Antibody substitutions against ribosomal protein bS6

The target was bS6, a protein of the small subunit of the bacterial ribosome. Its binding site lay mostly on beta strands, where aromatic and aliphatic side chains sat among charged ones. All structures and binding outcomes described here were computed, and none was measured.

Target sequence: MAKRYYETTRHYESVFVLKPTLTEEEVQRRLQEIRETIQKKGGQILQEEDWGIKKLAYPIKNFQHGRYFIFRITSSNPELPNHLDFYYKISDDIIRWLNFQVKVKEGKNA

Starting antibody Fv: VH: EVQLVQSGAEVKKPGASVKVSCKASGYTFTDYQMHWVRQAPGQGLEWIGYIAPKSGITTYRRKFQGRVTMTADTSTSTVYMELSSLRSEDTAVYYCARWVYDPNGTYKAYWGQGTLVTVSS VL: DVQVTQSPSSLSASVGDRVTITCRSSQSLQAFFFADDLSWYLHKPGKAPQLLIYEVDTRASGVPDRFSGSGSGTDFTLTISSLQPEDFATYYCQQDYRGIYTFGQGTKVEIK

Numbering is sequential along each chain and follows no antibody scheme. The target offered a hydrophobic patch around V15, W51, Y68, L98 and F100, an acidic run from E48 to D50, and the lysines K54 and K55. Each round made one substitution in the baseline, the best design up to that point.

Round 1 made light-chain E55M in CDR-H2's counterpart on that chain, CDR-L2. The glutamate had formed a salt bridge with target K55 and a hydrogen bond to target H65. The variant ranked about the same and was not kept. Methionine still lay against target K55 but lost both polar interactions, which suggested that they added little net stability.

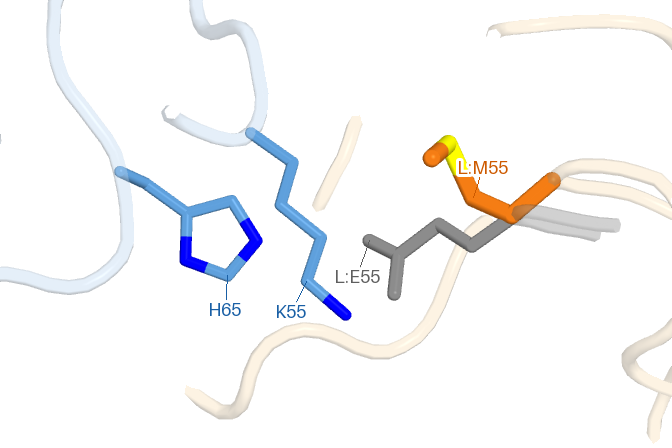
Light-chain E55M with target K55 and H65, showing the old side chain in gray, the new one in orange and target residues in blue. Dashes in these pictures mark polar contacts in a single prediction; only those that persist from model to model count as bonds in the text.

Round 2 tested heavy-chain G105L in CDR-H3, where glycine had no persistent contact with the target. The substitution was predicted to stabilize the complex and entered the baseline. Leucine reached target I53, so the gain probably came from burying hydrophobic surface that glycine, lacking a side chain, could not cover.

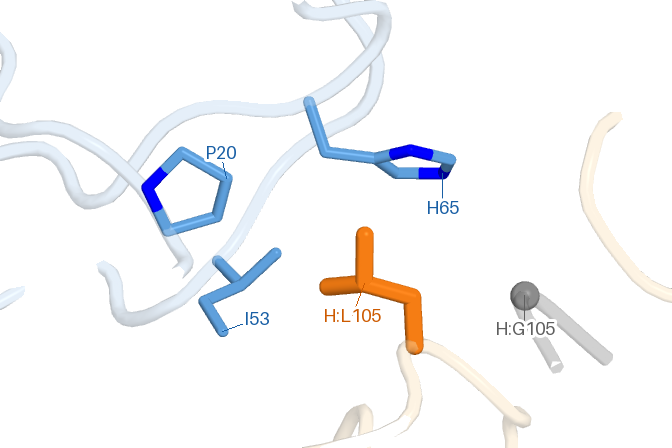
Heavy-chain G105L with target P20, I53 and H65.

Round 3 turned to CDR-L1 with light-chain F33L. The phenylalanine had touched target V15, V17, Y68, R96, W97 and L98, while its backbone hydrogen-bonded to target A57 and Y68. The ranking hardly moved, and the baseline stood. Leucine retained only the packing against target R96, so the contacts did not explain why the change was tolerated.

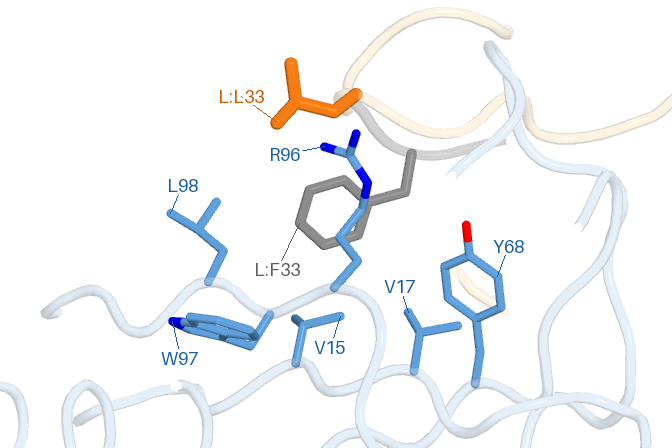
Light-chain F33L with target V15, V17, Y68, R96, W97 and L98.

In round 4, light-chain D96M replaced a CDR-L3 aspartate that had a salt bridge with target K54. This variant ranked better and became the baseline. Methionine packed against target W51 and K54, although light-chain F33 lost its hydrogen bond to target Y68 and its contact with target L98. Lysine has a long hydrocarbon stem, and covering it along with the tryptophan ring was probably worth more than the charge pair.

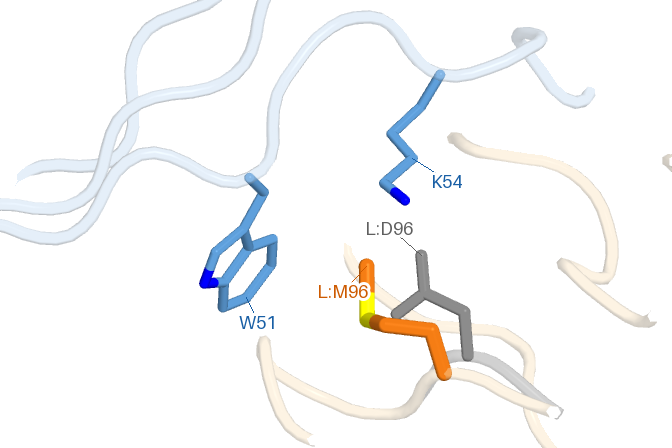
Light-chain D96M with target W51 and K54.

Round 5 made heavy-chain I57Y in CDR-H2, where isoleucine had rested on target E48, E49 and D50. The change was predicted to destabilize the complex and was dropped. Tyrosine kept target E48 and E49 but lost target D50, and heavy-chain Q33 lost its hydrogen bond to that aspartate's side chain. The larger ring may have disturbed the fit along the acidic strand.

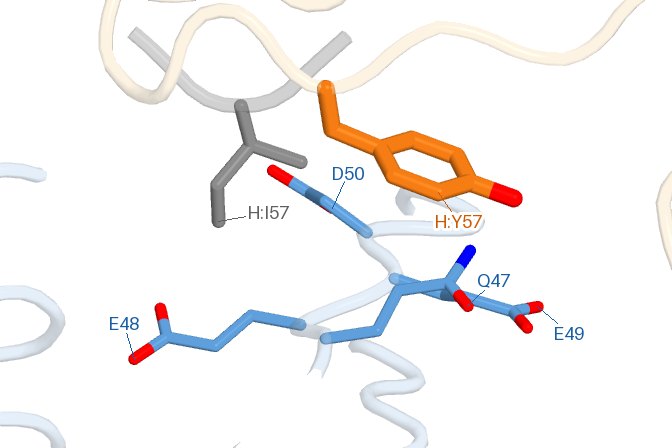
Heavy-chain I57Y with target Q47, E48, E49 and D50.

Round 6 introduced light-chain G99F at a CDR-L3 glycine that only grazed target W51. The variant ranked far worse and was discarded. Its complex could not be modelled with confidence, so no new contacts could be assigned. One plausible reading was that a bulky, rigid ring did not fit between this loop and the target.

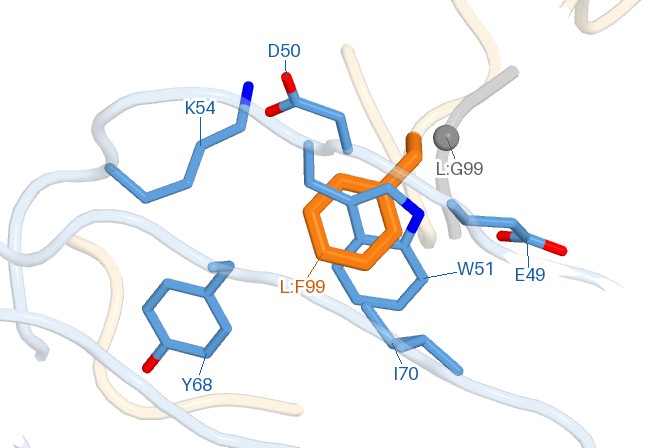
Light-chain G99F, laid onto the baseline's pose, with target E49, D50, W51, K54, Y68 and I70.

Round 7 tested light-chain A35D in CDR-L1. Alanine had packed against target K55 and shared a backbone-to-backbone hydrogen bond with it. Predicted stability was essentially unchanged, and alanine stayed. Aspartate kept the backbone bond, lost the packing and formed no salt bridge with the lysine. The position seemed to work mainly through its backbone.

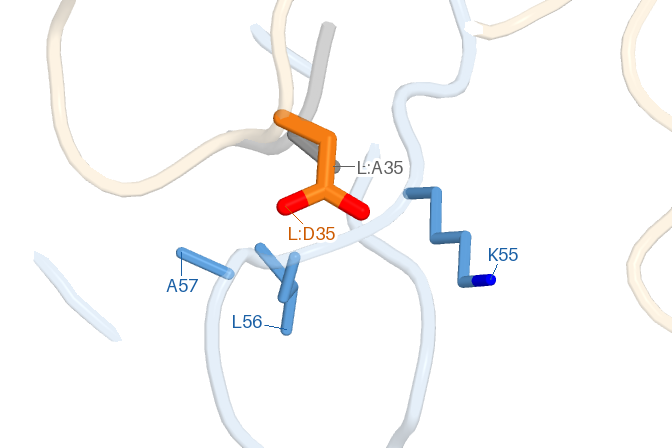
Light-chain A35D with target K55, L56 and A57.

In round 8, heavy-chain Q33Y replaced a CDR-H1 glutamine that hydrogen-bonded to both the backbone and the side chain of target D50. It ranked worse, so glutamine was retained. Tyrosine kept those bonds, added others to the backbone of target W51 and G52, and packed against target D50 and W51. Elsewhere, heavy-chain D31 and light-chain F33 gained contacts, while light-chain F34 lost target K54. The richer contacts did not explain the result, though accommodating the ring may have strained the interface.

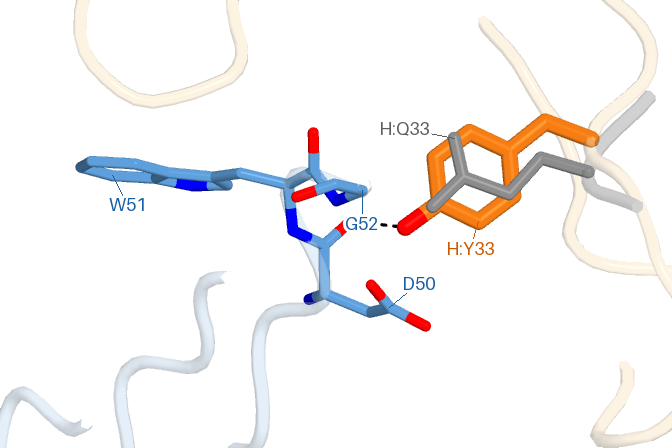
Heavy-chain Q33Y with target D50, W51 and G52.

Round 9 made light-chain F34M in CDR-L1, where phenylalanine lay against target W51, K54 and Y68. Methionine was predicted to stabilize the complex and was carried forward. It touched the same residues, while neighboring light-chain F33 regained target W97 and L98. A flexible side chain probably filled the same space while letting the loop settle more comfortably.

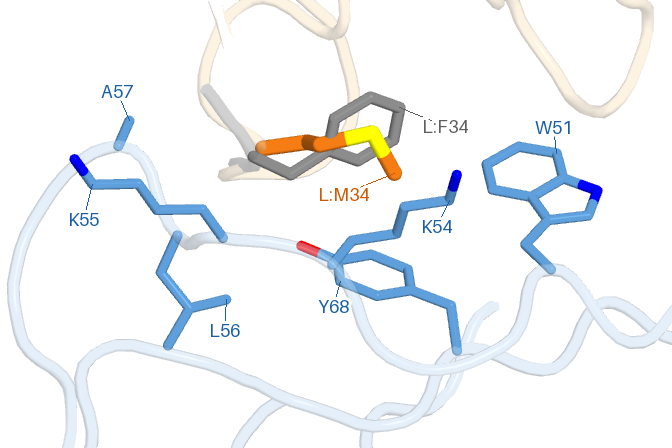
Light-chain F34M with target W51, K54, K55, L56, A57 and Y68.

Round 10 shortened a CDR-L3 side chain with light-chain I100V. Isoleucine had made no lasting contact with the target. The variant ranked level with the baseline and was set aside. Valine made no lasting contact either, so the missing carbon probably mattered little to the interface.

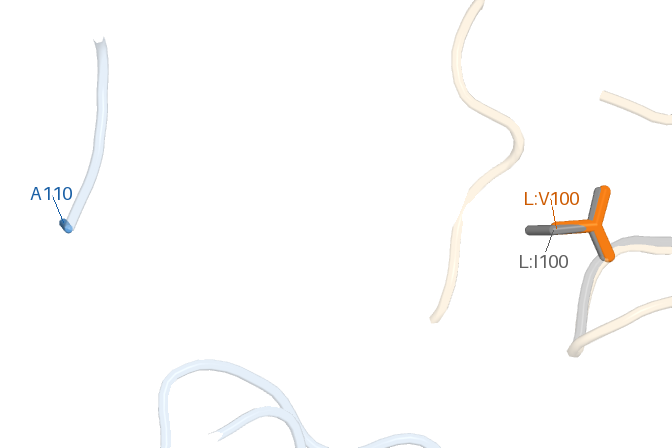
Light-chain I100V with target A110.

Round 11 tested heavy-chain Y50D in CDR-H2, where tyrosine hydrogen-bonded to the backbone of target D50. No clear change in rank followed, and tyrosine stayed. The new aspartate did not engage the target, and light-chain F33 lost target L98. Heavy-chain K54 now touched target E24, while heavy-chain D31 brought a like charge near that glutamate. The tyrosine's bond was apparently dispensable, or offset by these shifts.

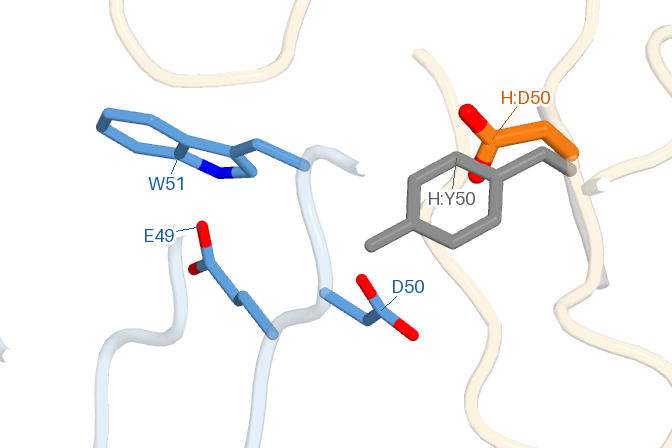
Heavy-chain Y50D with target E49, D50 and W51.

In round 12, light-chain R98Y replaced a CDR-L3 arginine that formed a salt bridge with target E13 and leaned on target W51. The two designs ranked alike, leaving the baseline in place. Tyrosine hydrogen-bonded to target E13 and packed against both residues. Its hydroxyl and ring seemed to stand in for the arginine's polar tip and long stem.

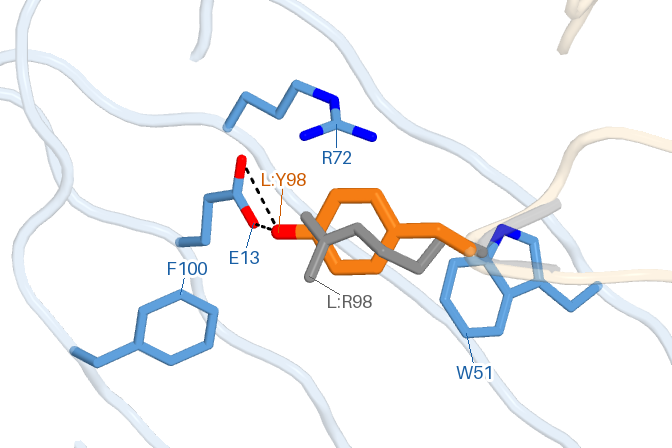
Light-chain R98Y with target E13, W51, R72 and F100.

Round 13 made light-chain D37N in CDR-L1, neutralizing an aspartate that had a salt bridge with target K54. The complex was predicted to be about as stable as before, and the substitution was not adopted. Asparagine only brushed the lysine. Light-chain E55 regained its salt bridge with target K55, while heavy-chain Y101 lost a hydrogen bond to target H65, so the polar changes may have roughly balanced.

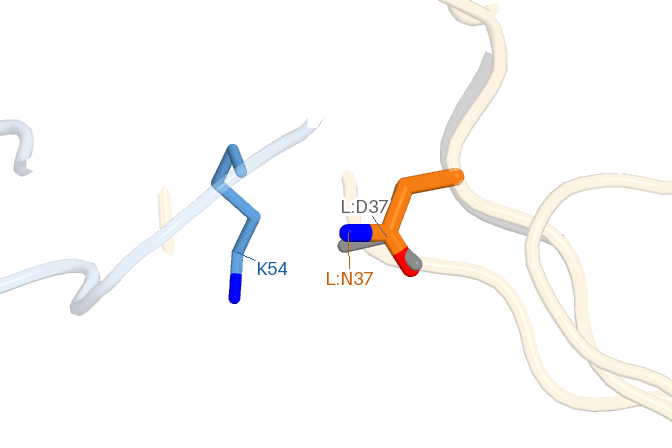
Light-chain D37N with target K54.

Round 14 tested heavy-chain P103G in CDR-H3, where proline made glancing contact with target P20 and I53. The ranking held steady, and proline remained. Glycine had no consistent target contact. Heavy-chain K54 picked up target E24 and light-chain E55 paired with target K55, while heavy-chain Y101 lost its bond to target H65 and light-chain F33 lost target L98. The proline's rigidity did not appear essential.

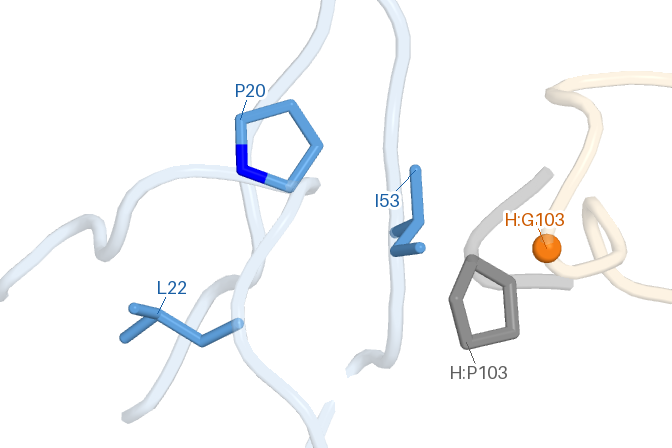
Heavy-chain P103G with target P20, L22 and I53.

In round 15, heavy-chain D102E lengthened a CDR-H3 aspartate that just reached target I53. It ranked neither better nor worse and was left out. Glutamate found no regular partner, as might be expected at the edge of an interface. Heavy-chain Y101 lost its bond to target H65 and light-chain F33 lost target W97 and L98, apparently at little cost.

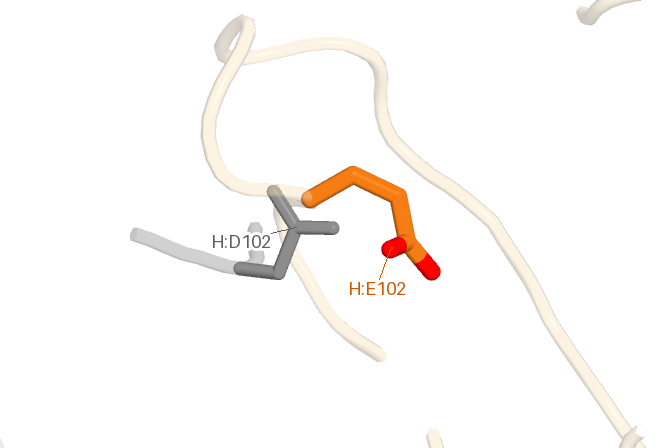
Heavy-chain D102E, with no target residue close enough to be drawn.

Round 16 made heavy-chain D31G in CDR-H1, where aspartate lightly touched target E24. Predicted stability stayed much the same, and the baseline was kept. Glycine skimmed target E24 and R67, and the bond from heavy-chain Y101 to target H65 was again lost. Any repulsion between the two acids had probably been too weak for its removal to matter.

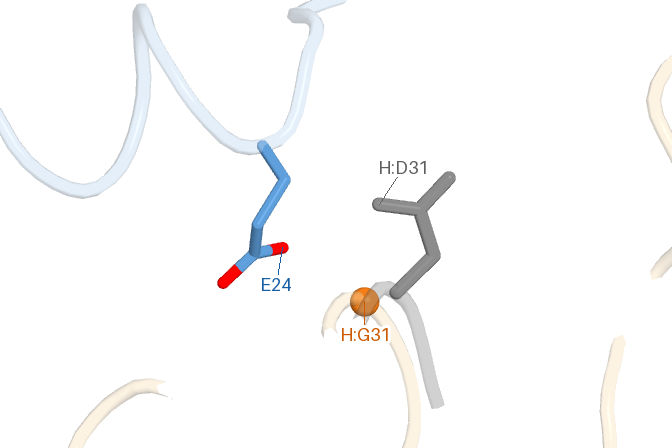
Heavy-chain D31G with target E24.

Round 17 tested light-chain G99D in CDR-L3, where glycine now made faint contact with target E49 and W51. The variant ranked on a par with the baseline and was not retained. Aspartate packed against both residues, bringing its charge near that of target E49. Light-chain M34 gained a backbone hydrogen bond to target Y68, while light-chain F33 lost target W97 and L98. Added packing may have offset the repulsion, and the position seemed to have room for a small side chain, though not for phenylalanine.

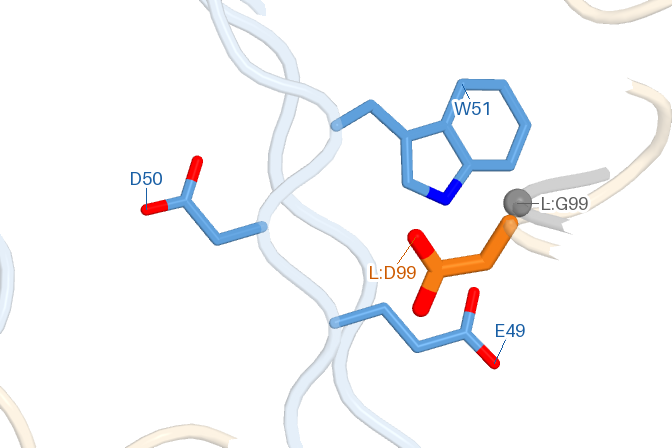
Light-chain G99D with target E49, D50 and W51.

The best design was the baseline set in round 9, carrying heavy-chain G105L, light-chain D96M and light-chain F34M. It ranked far better than the start, and its interface was predicted with confidence. In that model, heavy-chain L105 rested against target H65, having touched target I53 when first introduced.

Final sequences: VH: EVQLVQSGAEVKKPGASVKVSCKASGYTFTDYQMHWVRQAPGQGLEWIGYIAPKSGITTYRRKFQGRVTMTADTSTSTVYMELSSLRSEDTAVYYCARWVYDPNLTYKAYWGQGTLVTVSS VL: DVQVTQSPSSLSASVGDRVTITCRSSQSLQAFFMADDLSWYLHKPGKAPQLLIYEVDTRASGVPDRFSGSGSGTDFTLTISSLQPEDFATYYCQQMYRGIYTFGQGTKVEIK

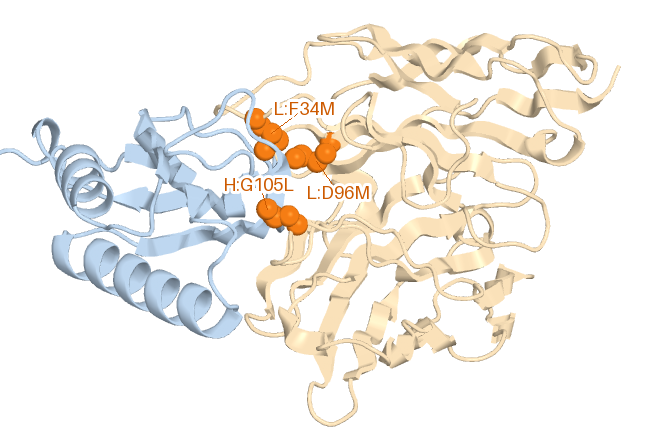
The whole final complex, with the target in pale blue, the binder in pale orange and the side chains that differ from the start as orange spheres.

The predictions favored flexible, nonpolar side chains against target W51 and K54, supplied by methionine at light-chain positions 34 and 96, and a leucine at heavy-chain position 105 near target I53 and H65. Light-chain F32 and F33 covered the hydrophobic patch, although leucine was tolerated in place of the latter, and the CDR-L1 backbone hydrogen-bonded to target K55, A57 and Y68. Along the target's acidic strand, the preferred partners were heavy-chain Q33 for hydrogen bonding and heavy-chain I57 for compact packing. Each salt bridge tested could be given up individually without a worse rank. What the predictions disfavored was added aromatic bulk beside target E48 to W51: tyrosine at heavy-chain position 33 or 57 and, above all, phenylalanine at light-chain position 99.